# Nanobody mutations against a DUF2116 family Zn-ribbon protein

The target is a DUF2116 family Zn-ribbon domain-containing protein from Bacteroidota.

Target sequence: MILKTNDMIHEDCMQCGARLLGRSDKKFCDDGCRNSYHNKRNSNASRVARPVHRNLRLNYTVLSEMIDSGHDQAVLEELTLYGFTEEYHTSSYVNDEGNLVKNVYDVQYRIVKKGRIQFRRISGKRKD

Starting nanobody, numbered sequentially along the chain: EVQLVESGGGLVQAGGSLRLSCVASGIQVSLTRVAWYRQPPGNERDWVATIYLFGTKLADSVKGRFTVSRDNAKNTLYLQMNSLEPEDTATYYCWDELDQIWGQGTLVTVSS

Predicted complex (target, then binder):
């Protein structure tokens, strides 16, 4: 039984429906149609998790760019202007000093006094 | 729904310039990480440029010739391409890394 899926042999583009010319394993008219199909499928398949993944990626991006620019701390309110939301992390623990420490992938951060946030990369040392 | 639409492609002679646009909807471009990629005919998609929160980066092959910028009021990213060479011929895509969304692409052809 043949169903319309990514793995099916098609005479029509899986995205726009136009008749395909060329190889029997061709699925899309061009990369534009393939990109649109990819985008749609990713949105549907991860609807519940997508906001969580986006916020994790955003937090990781903000902190990573701060670290890569040579910073190890900031004012938390300034990071929230870039969309940083401290509750999105991949793990947390209480350290030997009793402080709550959070990780977003390989970046560790902690909220400290006066609304500041401290952060560092766990798995590597900064070069330069 | 997040969407990215590229435009500004076309045919241009070597040494010429083009400005590509990537108009976003469903998200503010200032709150995501957007990159430009290009795919030469018959080849893999190559990274071209990324706008980061604190700066921009460009591929070595385009440094000094291309610049990337953002207009938050128009919710648009730009790729300014100067001193174009035939090897810059490709379909150019924008990519929203945080939302995992590709644009549909705009074709740039550089003739000698």
């Amino acid at each position: 039984m043949i169903l319309k899926t990514n793995d099916m042999i098609h005479e029509d583009c899986m995205q726009c429906g136009a008749r395909l010319l060329g190889r029997s394993d061709k699925k899309f008219c061009d990369d534009g149609c393939r990109n649109s199909y990819h985008n749609k499928r990713n949105s549907n398949a991860s609807r519940v998790a997508r906001p969580v993944h986006r916020n994790l990626r955003l937090n990781y991006t903000v902190l990573s760019e701060m670290i890569d620019s040579g910073h190890d701390q900031a004012v938390l309110e300034e990071l929230t202007l870039y969309g940083f939301t401290e509750e999105y992390h991949t793990s947390s623990y209480v350290n030997d000093e009793g402080n709550l420490v959070k990780n977003v992938y390989d970046v560790q951060y902690r909220i400290v006094k006066k609304g500041r946030i401290q952060f560092r990369r766990i798995s590597g040392k900064r070069k330069d | 729904e997040v969407q990215l639409v590229e435009s500004g492609g076309g045919l241009v002679q070597a040494g010429g310039s083009l400005r590509l646009s990537c108009v976003a909807s469903g998200i503010q471009v200032s709150l995501t990480r957007v990159a430009w990629y290009r795919q030469p005919p018959g080849n893999e998609r190559d990274w071209v440029a990324t706008i980061y929160l604190f700066g921009t980066k460009l591929a070595d092959s385009v440094k000094g010739r291309f610049t990337v910028s953002r207009d938050n009021a128009k919710n648009t990213l730009y790729l300014q391409m100067n001193s174009l060479e035939p090897e810059d011929t490709a379909t150019y895509y924008c990519w929203d890394e945080l939302d995992q969304i590709w644009g549909q692409g705009t074709l740039v052809t550089v003739s000698s």

All structures and effects described here are computed predictions, and no binding was measured.

## The CDR3 loop

What does D99E do to the starting nanobody?

Result: The variant is a poorer predicted binder, so Asp99 stays. This aspartate lies against target Arg54 and forms a salt bridge with it. Glutamate keeps the charge but adds a carbon, and the complex can no longer be modelled reliably, which suggests that reach matters as well as charge.

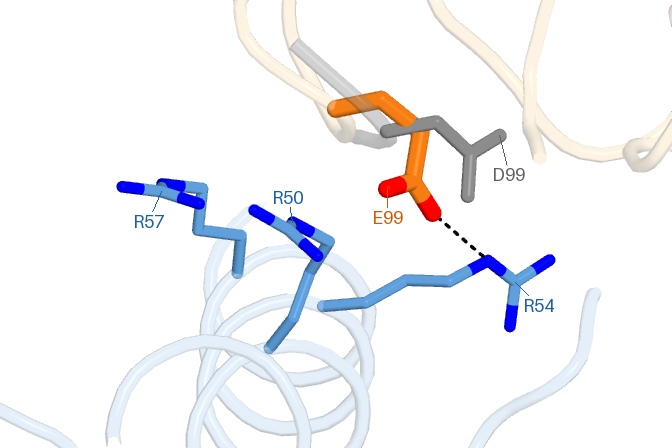
D99E near target Arg50, Arg54 and Arg57, with the old side chain in gray, the new one in orange and target residues in blue. The close-ups each come from a single predicted structure, whose polar contacts are dashed; the text goes by what most predictions agree on, which may be fewer bonds.

How does Q100F, next door, fare?

Result: It is predicted to boost binding, and this variant becomes the parent sequence. Like Gln100, Phe100 rests against target Arg57, and it adds a backbone hydrogen bond to target Asn42. Elsewhere, nanobody Phe54 reaches target His71, while nanobody Leu98 loses contact with target Arg54. An aromatic face may suit arginine's flat, charged end better than an amide does.

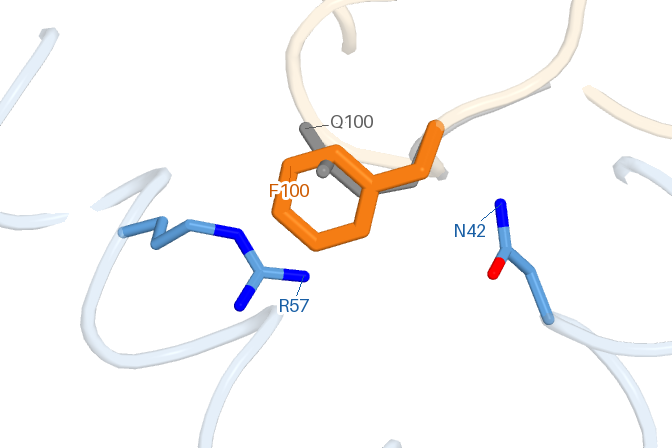
Q100F with target Asn42 and Arg57.

## CDR2 and CDR1

What happens with L53I in CDR2?

Result: The mutation is expected to hurt and is dropped. Both residues touch target Val62, Glu65 and Tyr82 and make a backbone hydrogen bond to Glu65, so the contacts do not explain the difference. Isoleucine's branch near the backbone may fit less comfortably.

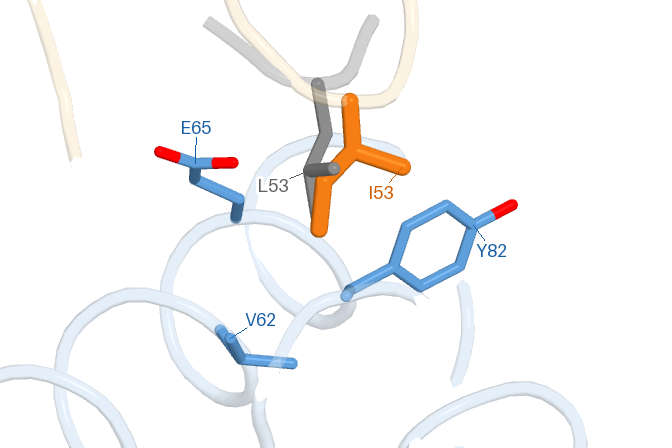
L53I with target Val62, Glu65 and Tyr82.

What is the effect of F54N in the same loop?

Result: The variant is predicted to bind far more weakly, and Phe54 is kept. Its ring lies across target Glu65, Met66, Ser69 and His71. With asparagine, no dependable binding arrangement emerges, probably because a small polar group cannot cover that surface.

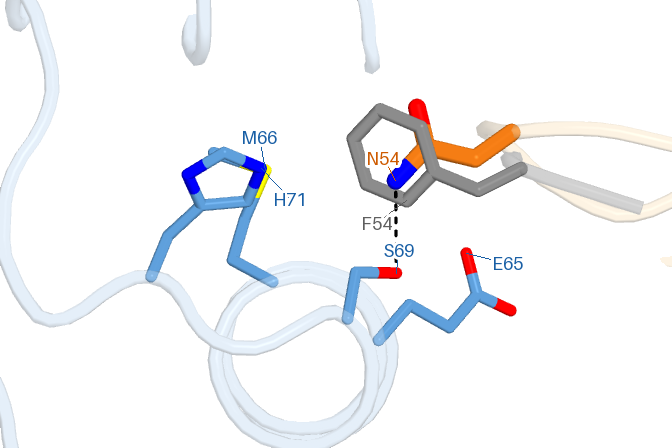
F54N with target Glu65, Met66, Ser69 and His71.

How does R33S in CDR1 compare with the parent sequence?

Result: It is expected to be a much weaker binder and is set aside. Nanobody Arg33 leans on target Thr61 and forms a salt bridge with target Glu65. Serine has neither the length nor the charge for that role, and the model cannot place this variant with confidence.

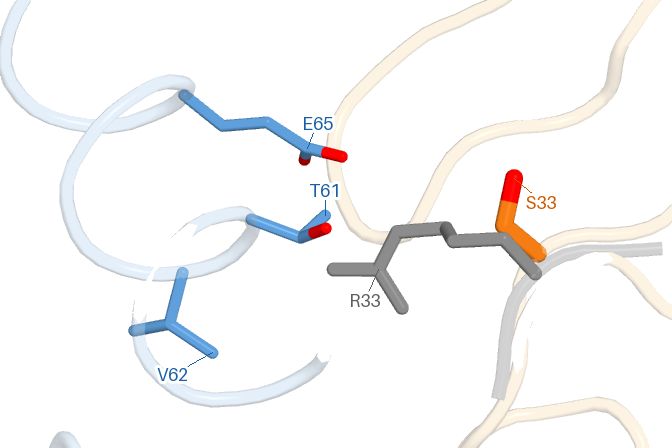
R33S with target Thr61, Val62 and Glu65.

What follows from Y52K+L53F in CDR2?

Result: The pair is expected to help, and both mutations enter the parent sequence. Lys52 touches target Glu65, as Tyr52 did. Phe53 keeps leucine's contacts and adds target Thr61. The nanobody also repositions: its Leu31 meets target Tyr82, and its Phe54 leaves target Ser69 and His71, gaining Val62 and a backbone hydrogen bond to Glu65. A larger ring and a positive charge near glutamate are both plausible benefits, but their effects cannot be separated.

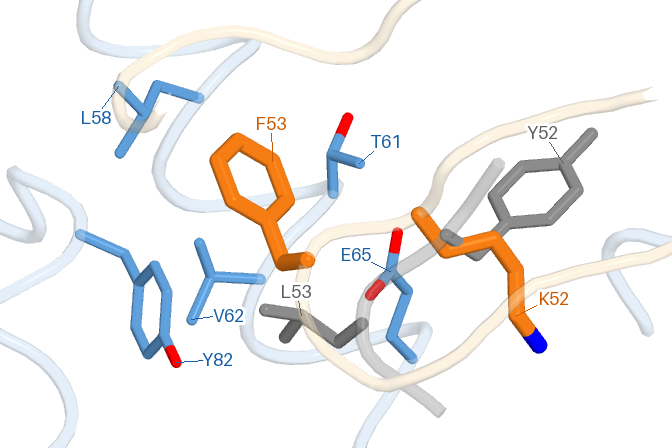
Y52K+L53F with target Leu58, Thr61, Val62, Glu65 and Tyr82.

What does F53H do at this position?

Result: Predicted binding is about the same, and the parent sequence keeps Phe53. Histidine retains the contacts with target Thr61, Val62 and Glu65, including the backbone hydrogen bond. It loses target Tyr82 but gains a hydrogen bond to Thr61, an exchange that may roughly balance.

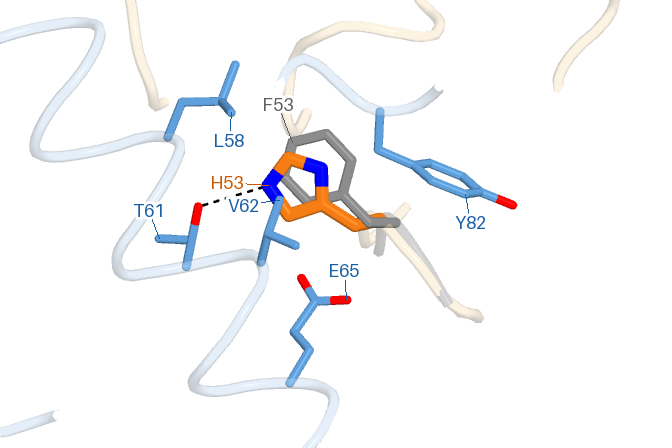
F53H with target Leu58, Thr61, Val62, Glu65 and Tyr82.

## CDR1 and CDR3

How does T32W+E97D, spanning both loops, turn out?

Result: The combination is predicted to diminish binding sharply and is discarded. Nanobody Thr32 only grazes target Arg54, and Glu97 has no consistent partner. Their replacements reach the target, Trp32 against Tyr82 and Asp97 lightly against Arg57, but the nanobody moves. Its Leu31 loses target Tyr82 and a backbone hydrogen bond to target Arg54, and its Leu98 no longer lies against Arg57. Tryptophan's bulk could drive this, though neither mutation is tested alone.

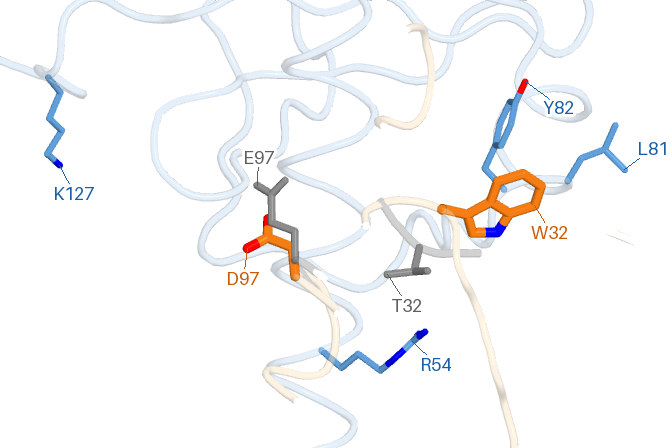
T32W+E97D with target Arg54, Leu81, Tyr82 and Lys127.

What about D99N in CDR3?

Result: This variant is a poorer predicted binder, so Asp99 remains. Asparagine is about the same size but neutral, and the salt bridge to target Arg54 becomes an ordinary hydrogen bond. Together with D99E, this suggests that the position needs both negative charge and a short side chain.

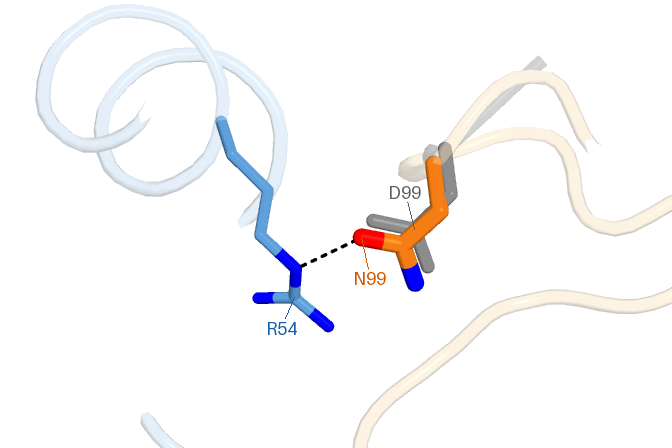
D99N with target Arg54.

What does L31H do in CDR1?

Result: The variant is predicted to bind more tightly and becomes the parent sequence. His31 preserves leucine's backbone hydrogen bond to target Arg54 and its contact with target Tyr82. It also hydrogen-bonds to the backbone of target Leu81 and touches Gly83, in the loop just past that helix. A polar ring can satisfy exposed backbone as leucine cannot, which seems to outweigh nanobody Leu98 losing side-chain packing with target Arg57.

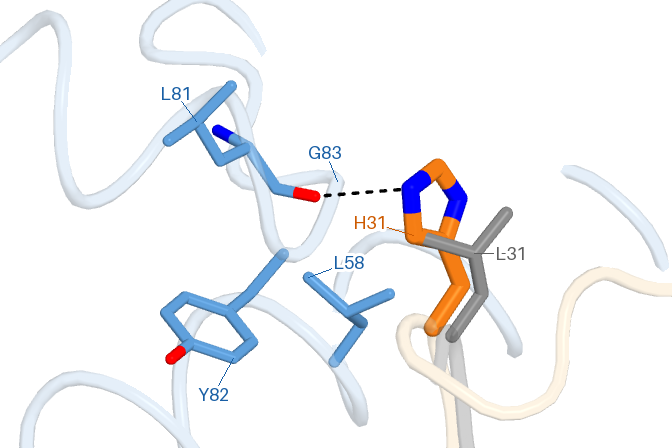
L31H with target Leu58, Leu81, Tyr82 and Gly83.

How does L98W+F100Q in CDR3 fare?

Result: It is expected to be a far weaker binder, and neither mutation is kept. Leu98 touches target Leu58 and makes a backbone hydrogen bond to target Arg57. Trp98 spreads over Arg57, Leu58 and Thr61 but lacks that bond, while Gln100 gives up phenylalanine's contact with Arg57. Further off, nanobody His31 loses its bond to target Leu81, and nanobody Arg33 and Phe54 lose packing with target Thr61 and Glu65, respectively. Reversing the earlier Q100F probably contributes, so tryptophan cannot take all the blame.

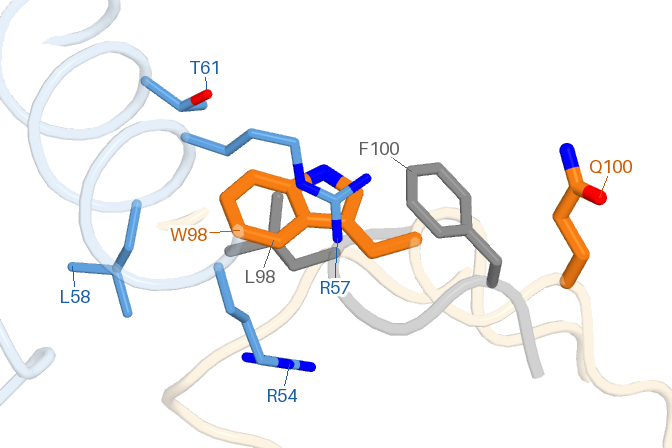
L98W+F100Q with target Arg54, Arg57, Leu58 and Thr61.

## Phe54 in CDR2 and Phe100 in CDR3

What is the effect of F54K?

Result: The mutation is expected to hurt and is not carried forward. Phe54 now covers target Val62, Glu65, Met66 and Tyr82. Lysine keeps Tyr82 and the backbone hydrogen bond to Glu65 and forms a salt bridge with target Glu78, while nanobody Leu98 gains target Thr61. These additions apparently fail to repay the lost nonpolar contact with Val62 and Met66.

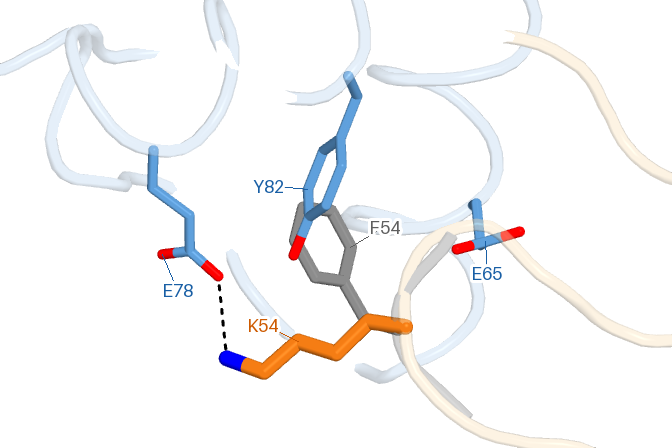
F54K with target Glu65, Glu78 and Tyr82, the old nanobody overlaid on the new pose.

What happens with F54R+F100Y?

Result: The variant is predicted to bind more weakly, leaving the parent sequence unchanged. The nanobody's new Arg54 pairs with target Glu78 and keeps Met66 and the backbone bond to Glu65, but gives up Val62 and Tyr82. Tyr100 stays against target Arg57 and adds a hydrogen bond to it, and nanobody Leu98 regains packing there. F54K makes loss of the Phe54 ring the likelier cause, but tyrosine's own effect is unknown.

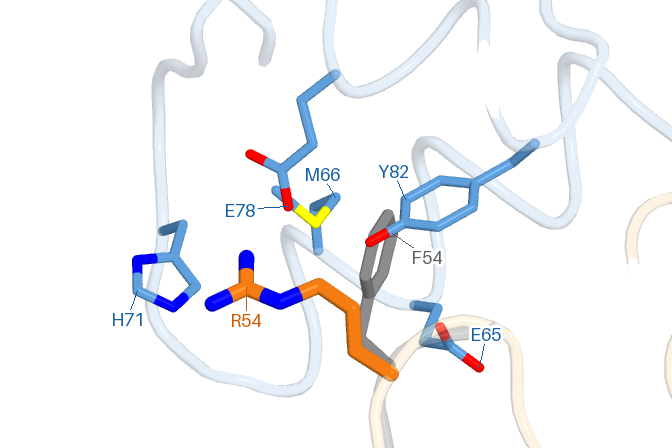
F54R with target Glu65, Met66, His71, Glu78 and Tyr82, the old nanobody overlaid on the new pose.

## Loops near the target's Arg54

How does L98P in CDR3 compare?

Result: It is predicted to diminish binding greatly, so Leu98 stays. Proline keeps the backbone hydrogen bond to target Arg57 but touches target Arg54 instead of Leu58. Nanobody Asp96 gains a salt bridge with that same Arg54. The lost leucine-to-leucine contact, or proline's constraint on the loop, may cost more than the new charge pair provides.

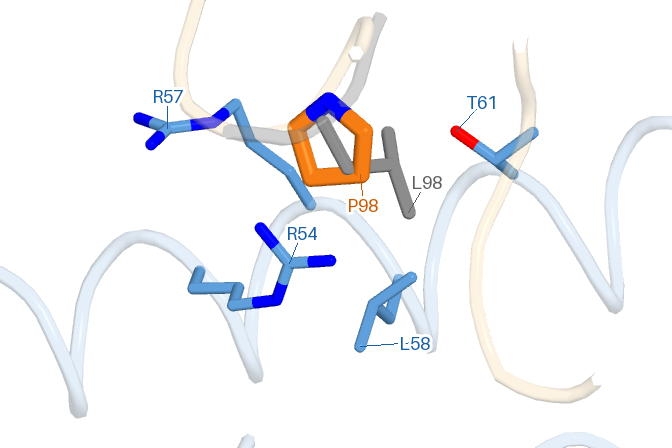
L98P with target Arg54, Arg57, Leu58 and Thr61.

What does T32K+R33L do in CDR1?

Result: This variant is a much poorer predicted binder and is dropped. Where Thr32 brushed target Arg54, Lys32 brings a second positive charge near it. Leu33 only skims target Thr61 and Glu65, and arginine's salt bridge is gone, although nanobody Leu98 regains packing with target Arg57. R33S suggests that losing Arg33 could be enough, and repulsion from Lys32 may add to it.

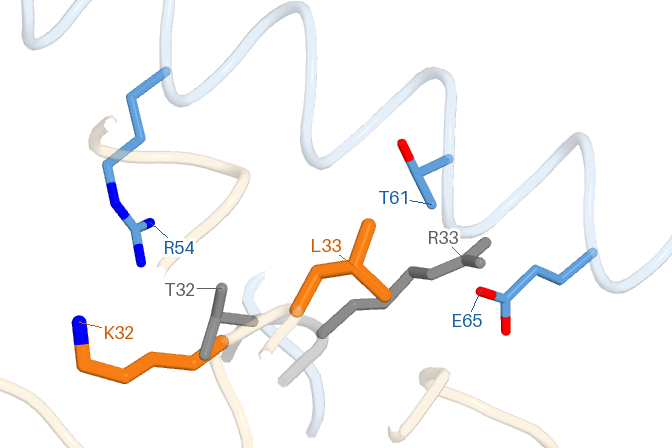
T32K+R33L with target Arg54, Thr61 and Glu65.

How does I27T in CDR1 fare?

Result: Predicted binding is essentially unchanged, and Ile27 is retained. Isoleucine makes only glancing contact with target Arg54, whereas threonine hydrogen-bonds to it. A bond at the edge of an interface may offer little over one with water.

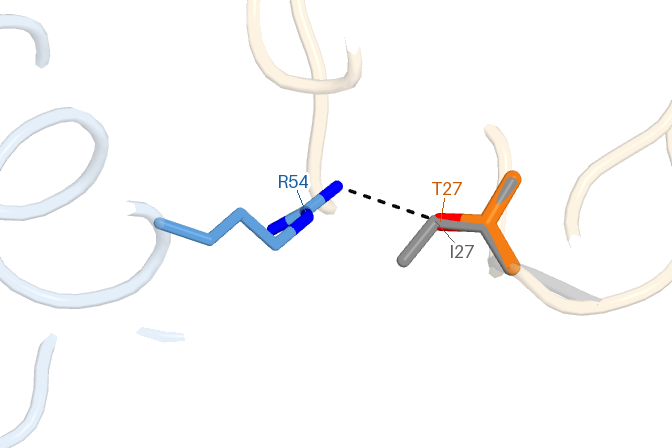
I27T with target Arg54, the old nanobody overlaid on the new pose.

## What this target wants from a binder

The best design carries L31H+Y52K+L53F+Q100F. It is expected to be a much stronger binder than the starting nanobody, and its interface is modelled with confidence.

Final sequence: EVQLVESGGGLVQAGGSLRLSCVASGIQVSHTRVAWYRQPPGNERDWVATIKFFGTKLADSVKGRFTVSRDNAKNTLYLQMNSLEPEDTATYYCWDELDFIWGQGTLVTVSS

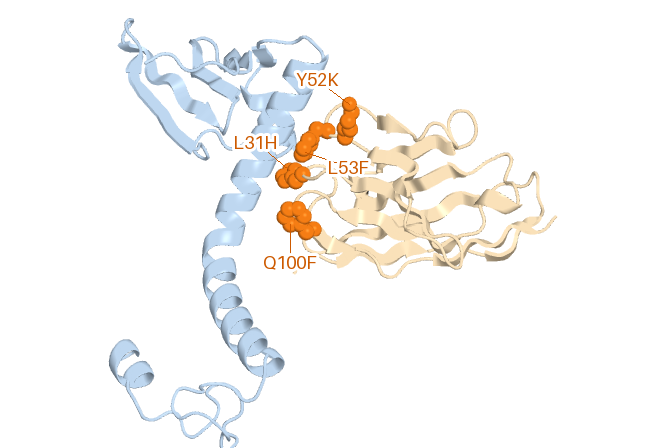
The whole final complex, with the target in pale blue, the nanobody in pale orange and side chains that differ from the start as orange spheres.

The predictions favor complementary charges at two points on the target's helical surface: nanobody Asp99 opposite target Arg54, and nanobody Arg33 opposite target Glu65. Between and beside them, they favor nonpolar cover. In CDR2, Phe53 and Phe54 lie over the patch formed by target Val62, Met66 and Tyr82, with their backbones bonded to Glu65. Histidine does about as well at position 53, and Lys52 is supported only in combination with Phe53. In CDR3, Leu98 meets target Leu58, and Phe100 offers an aromatic face to target Arg57. In CDR1, the polar ring of His31 reaches the backbone of target Leu81.

The predictions disfavor lengthening or neutralizing Asp99, removing Arg33, placing isoleucine at 53 or proline at 98, and exchanging Phe54 for a polar or charged residue, even one that gains a salt bridge. Tryptophan or lysine at 32 and tryptophan at 98 also warrant caution, though each appears only alongside another mutation.